A histidine on one of the target's strands offered a binder both a ring to lean against and nitrogens for hydrogen bonding. The target was an Acinetobacter protein annotated as the ferredoxin subunit of a nitrite reductase or ring-hydroxylating dioxygenase, and its partner was a 64-residue minibinder. All structures and binding effects here were computed, and none has been checked by experiment.

Target sequence: MNQDTHENHEQTDLTRTQFEKPHFEAPDFDVPYFKVPLEKVPAIGERTFLQVDDRFLVLFNIQGQFYAIDDRCPHQGASLFGGKLDGCTIQCGAHGLRFDVATGFLVNSKSMKISTYAVHCVAQRLYILLDQESAHG

Starting binder: MEYIFRFEDFTLILIEDDGEFLAAAEDKNGNLIGLARLSEKKFNKMLEFAKKHPEYAKDYTIKQ

Folding the sequences together gives this model.
């Protein structure tokens, strides 16, 4: 009996739309993101206002670390872009509320939070991840 | 922390940062071709798989 000593057959299940294979595949896109244009990347100590579809964001460069937040203060929706920045604390001009741009929380309180967005440098470009939790679960 | 694995057709970049876990992929020209948010469990599985199968990746690098 002549038989091939390498009989590694994977059974094909045609009902699964495609073959399952033990290959390491590149991830697909499953998170909404915004690619920051190079001309909108803020220098150290600066900030940039971004409009992404129906969202208004502020992107900060604080000592080489990038932070992105909603532009609208939760109290009455005032713009945060023009607020006073001290370290990682942005102060809303309307009522002087101060927020930590890294966490989004009101300084010294967990009672109020602005939306924050993860910022990552991938492929030598900045990407702002737009997946954020709803205010109501 | 970034773990960079260079496969034949793409580069895998696994990113862990303060409880955030991401997988990104670049083509041979450095263009982004994939970006996914992962659970910690799935991240660790992908990381261990990539480390255990050097035949799929030519090399990997760790960046902070």
């Amino acid at each position: 009996m002549n038989q091939d000593t390498h009989e590694n057959h994977e059974q094909t299940d045609l009902t699964r739309t495609q073959f399952e294979k033990p290959h390491f595949e590149a991830p697909d896109f499953d998170v909404p993101y915004f690619k920051v244009p190079l001309e909108k990347v803020p220098a150290i100590g600066e900030r940039t206002f971004l409009q992404v579809d129906d969202r208004f964001l502020v992107l900060f460069n604080i000592q080489g670390q990038f932070y992105a937040i909603d532009d609208r203060c939760p109290h009455q929706g005032a713009s945060l872009f023009g607020g006073k920045l001290d370290g990682c604390t942005i102060q809303c001009g309307a009522h002087g509320l101060r927020f930590d741009v890294a966490t989004g929380f009101l300084v010294n309180s967990k009672s109020m939070k602005i939306s924050t967005y993860a910022v990552h440098c991938v492929a030598q470009r900045l990407y702002i991840l737009l997946d954020q939790e709803s205010a109501h679960g | 922390m970034e773990y960079i694995f260079r496969f034949e057709d793409f580069t895998l970049i696994l990113i862990e940062d303060d409880g955030e876990f991401l997988a990104a992929a670049e083509d041979k020209n450095g263009n982004l071709i994939g970006l996914a948010r992962l659970s910690e469990k799935k991240f660790n599985k992908m990381l261990e798989f990539a480390k255990k199968h050097p035949e799929y990746a030519k090399d990997y690098t760790i960046k902070q």

That histidine, H120, lay near the target's V122, Y127 and L129. The site also included a loop containing F24, P27, F29 and the acidic D28 and D30. Each design was built from, and compared with, the best so far: the incumbent.

## Design 1: D17Q and L32V

Together, D17Q and L32V had a positive predicted effect and became the incumbent. Binder position 17, on strand 2, still only grazed the target's H120, and now C121 too. The loop leucine had rested on target F29 and Y127; valine kept Y127 and made a backbone hydrogen bond to Y33. The pose also shifted, and neither replacement could be credited alone.

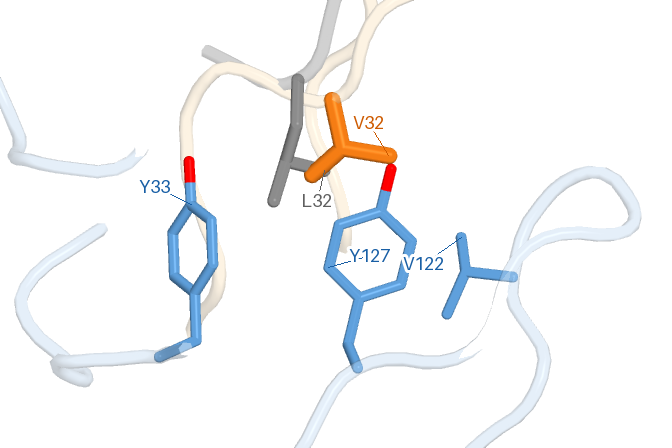
L32V near target Y33, V122 and Y127, with the old binder overlaid on the new pose: old side chain gray, new one orange, target residues blue. Each close-up shows one of several predicted models, with close polar atoms joined by dashes; the text goes by what most predictions agree on, which may be fewer bonds.

## Design 2: F10Y and L22H

The predicted effect of F10Y with L22H was strongly negative. The binder's loop residue F10 had no consistent target contact, whereas L22, on strand 3, had sat against target H120 and L129. The variant could not be placed reliably. Making that hydrophobic contact polar was a plausible cause, though the pair could not be separated.

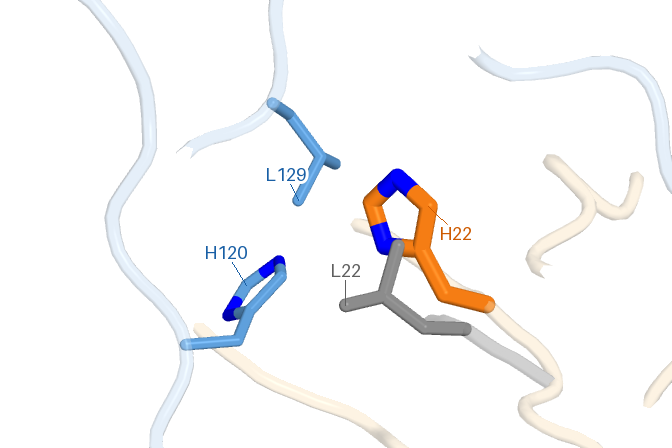
L22H beside target H120 and L129.

## Design 3: A36E

A36E had a negative predicted effect. On binder strand 4, glutamate kept alanine's contacts with target P27 and F29 and added hydrogen bonds to the backbone of F29 and D30. It also brought negative charge close to D28 and D30, and repulsion probably outweighed the new bonds.

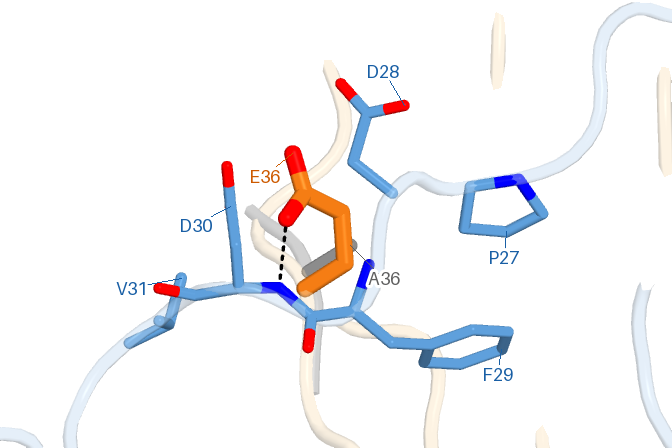
A36E alongside target P27, D28, F29, D30 and V31.

## Design 4: D9W and G34Y

For D9W with G34Y, the predicted effect was sharply negative. Binder D9, in a loop, had no lasting target contact, and G34, on strand 4, had just brushed target F29 and Y33. No dependable pose emerged. Tyrosine may have crowded a spot suited to glycine, but the tryptophan could also have been responsible.

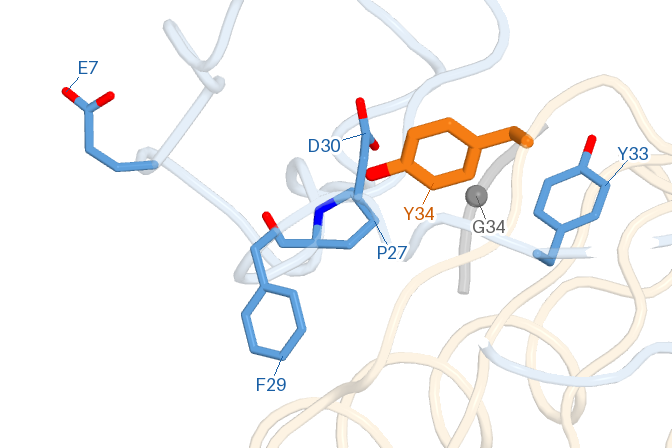
G34Y with target P27, F29, D30 and Y33.

## Design 5: F49W

F49W was about neutral in its predicted effect, so the incumbent stayed. On the binder's helix, phenylalanine had lain against target H23 and F24. Tryptophan kept F24 and traded H23 for P22, with no apparent benefit from the larger ring.

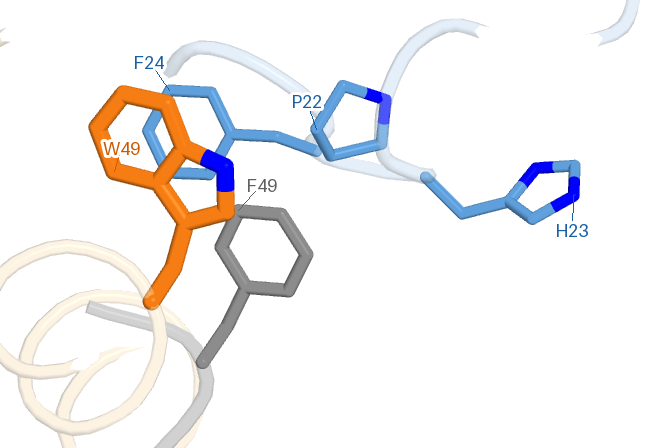
F49W next to target P22, H23 and F24.

## Design 6: L12E

With L12E, the predicted effect was strongly negative. This leucine on binder strand 2 had nestled against target F24, and the glutamate variant had no trustworthy pose. Burying a carboxylate against a hydrophobic ring costs it its surrounding water, a likely explanation.

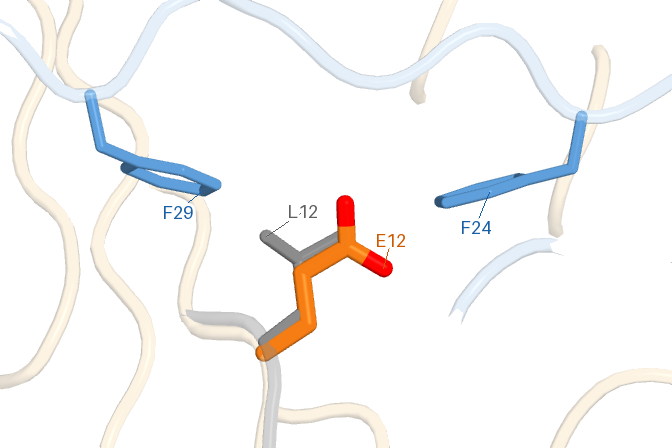
L12E near target F24 and F29, with the variant overlaid on the earlier pose.

## Design 7: I13L

The predicted effect of I13L was essentially neutral, and it was not kept. Both hydrophobic isomers, on binder strand 2, only skimmed target V122 and A123, so moving the side chain's branch point seemed to matter little.

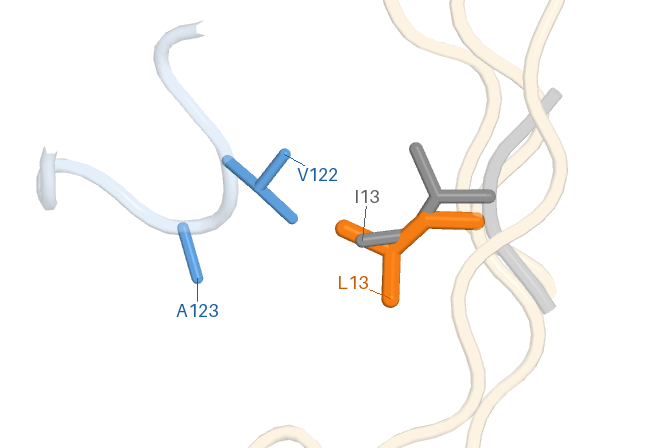
I13L beside target V122 and A123.

## Design 8: F49H

F49H had a roughly neutral predicted effect and left the incumbent in place. The binder's histidine gave up target H23 but still met F24. All three rings tried here had kept F24, suggesting that this contact mattered more than the ring's size or polarity.

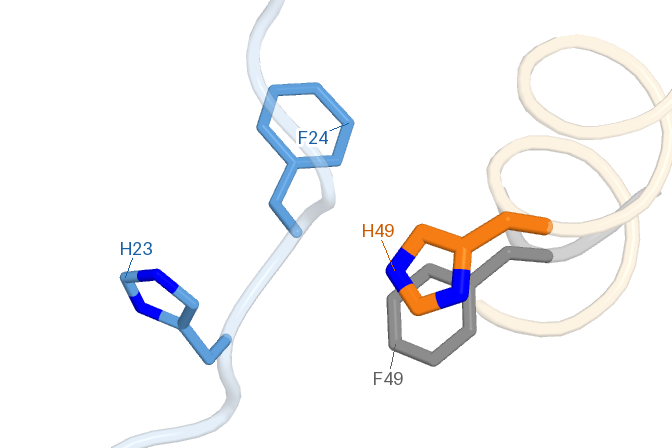
F49H with target H23 and F24.

## Design 9: L22Q

On its own, L22Q had a large negative predicted effect. Binder L22's fit against target H120 and L129 gave way to an uncertain pose. Like the earlier histidine variant, but without a second replacement, this pointed to a need for a hydrophobic side chain here.

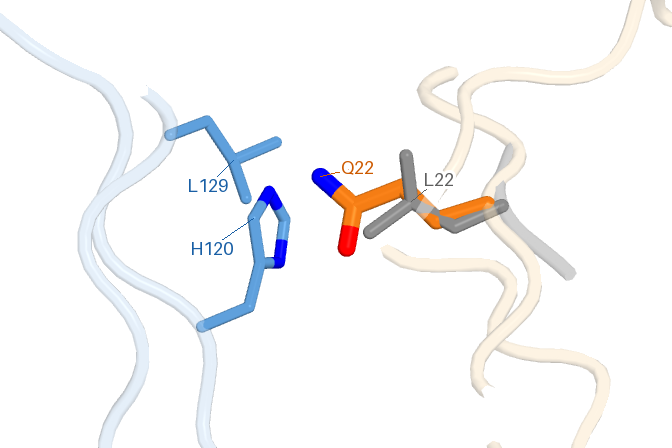
L22Q near target H120 and L129, with the variant overlaid on the earlier pose.

## Design 10: I15S

The predicted effect of I15S was positive, making it the incumbent. Isoleucine on binder strand 2 had pressed against target V122, while serine only grazed C121 and V122. However, binder I13 now settled onto V122, and binder Q17 formed hydrogen bonds to the backbone of target V119 and C121. The smaller side chain may have let its neighbors approach more closely.

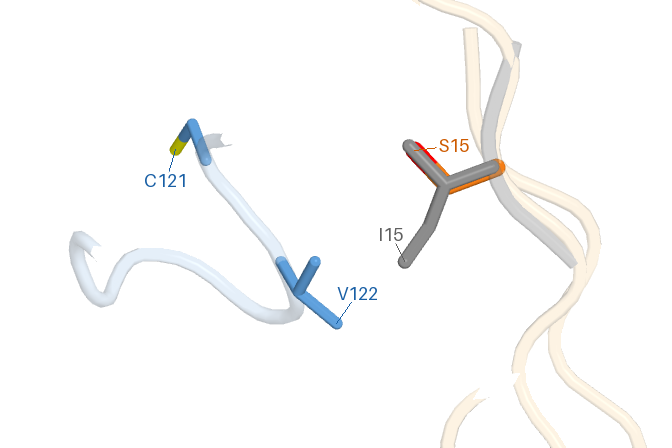
I15S by target C121 and V122, with the old binder overlaid on the new pose.

## Design 11: E20R

E20R had a positive predicted effect and was carried forward. Glutamate on binder strand 3 had touched and hydrogen-bonded to target H120. Arginine did both, and also reached A118 and bonded to the backbone of V119. Binder S15 gained a hydrogen bond to H120 as well. Arginine's length and hydrogen-bond donors probably suited this stretch of strand.

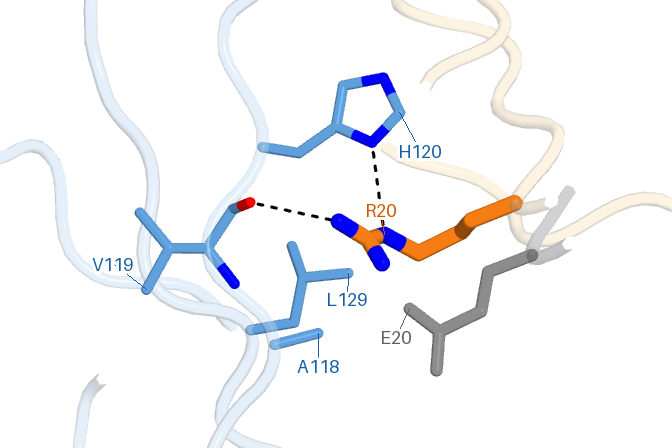
E20R among target A118, V119, H120 and L129.

## Design 12: E2D and N31E

Combining E2D and N31E gave a positive predicted effect and a new incumbent. On binder strand 1, aspartate preserved glutamate's hydrogen bond to the backbone of target A123. In a binder loop, N31 had lacked a regular partner, whereas E31 formed a salt bridge with target K35. That charge pair was the likelier contributor, but neither replacement was tried alone.

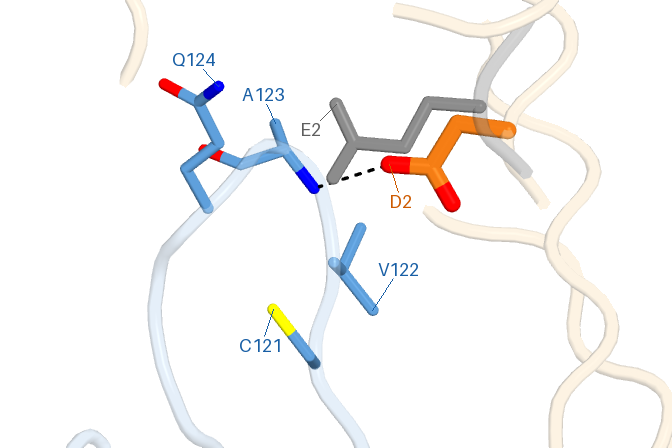
E2D near target C121, V122, A123 and Q124.

## Design 13: E16T

For E16T, the predicted effect was close to neutral, and the glutamate stayed. Both side chains on binder strand 2 made only glancing contact with target H120, so removing the charge apparently changed little.

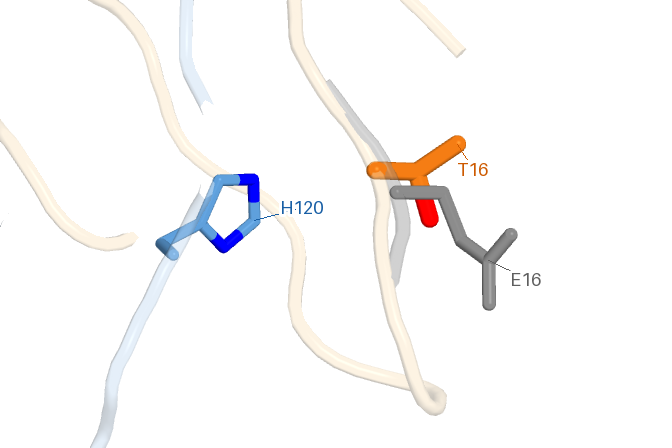
E16T beside target H120.

## Design 14: R20Y

R20Y produced a strongly negative predicted effect. The binder's tyrosine kept target A118 and reached E133, but lost arginine's packing and hydrogen bond with H120. Glutamate and arginine had both engaged that histidine, so losing it probably mattered. A new salt bridge between binder K42 and target E25 did not compensate.

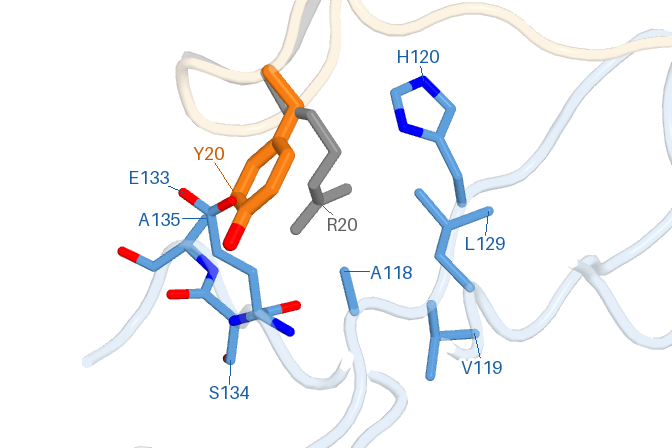
R20Y with target A118, V119, H120, L129 and E133.

## Design 15: R37Y

The predicted effect of R37Y was negative. Arginine on binder strand 4 had lain against target V31 and D131, forming a salt bridge with the latter. Tyrosine touched both and added L129, but offered D131 only an uncharged hydrogen bond. Charge pairing seemed to be worth more than the extra packing.

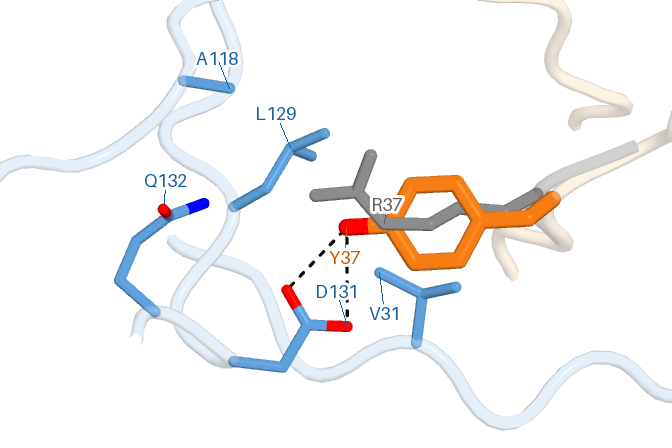
R37Y near target V31, L129 and D131.

## Design 16: L35V and F49M

L35V with F49M had a negative predicted effect. On binder strand 4, valine kept leucine's backbone hydrogen bonds with target D30 and V31 and its contact with Y33, but packed against V31 in place of Y127. Methionine on the helix retained target H23 and F24 and added P22. Either the shorter reach at 35 or the missing ring at 49 could have been responsible.

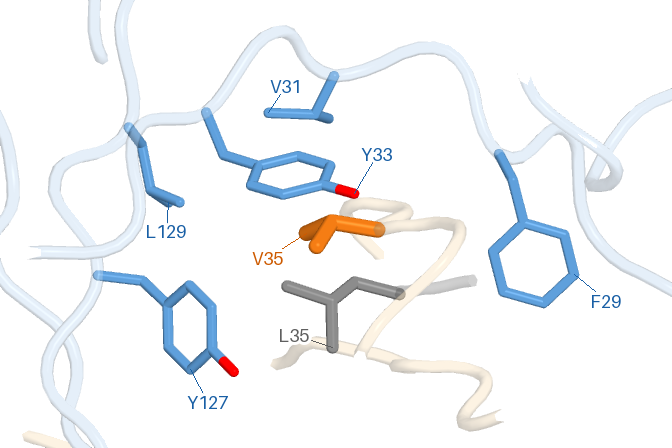
L35V among target F29, V31, Y33, Y127 and L129.

## The final design

Design 12 was the best overall, carrying E2D, I15S, D17Q, E20R, N31E and L32V. Its predicted binding was far better than the starting binder's, and its interface was modeled with confidence.

Final binder: MDYIFRFEDFTLILSEQDGRFLAAAEDKNGEVIGLARLSEKKFNKMLEFAKKHPEYAKDYTIKQ

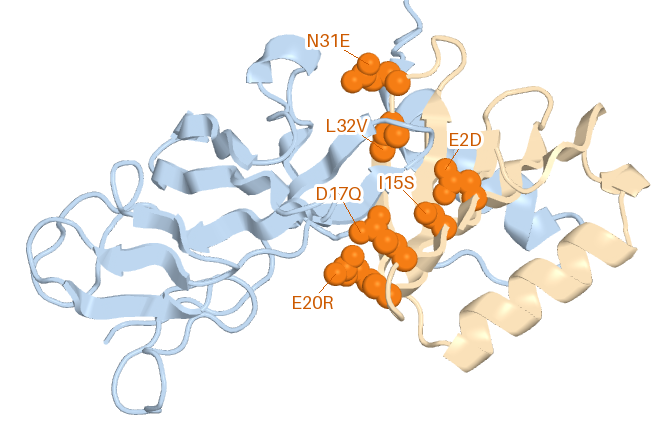
The final complex, with the target pale blue, the binder pale orange and side chains that differ from the start as orange spheres.

## What this target wants

Around target H120, the predictions favored a hydrophobic leucine at binder position 22, a small serine at 15 and a long, hydrogen-bonding arginine at 20, with binder Q17 bonding to the nearby target backbone. Binder L35 paired with the backbone of target D30 and V31 while reaching Y33 and Y127. Target F24 appeared to suit leucine at binder position 12 and accepted several rings at 49. Opposite charges were favored for binder R37 with target D131 and, less certainly, binder E31 with target K35.

The predictions argued against a polar side chain at binder position 22, an acid at 12 or at 36 beside the target's aspartates, and tyrosine at 20 or 37. Bulk at 34 was also suspect, though never tried alone.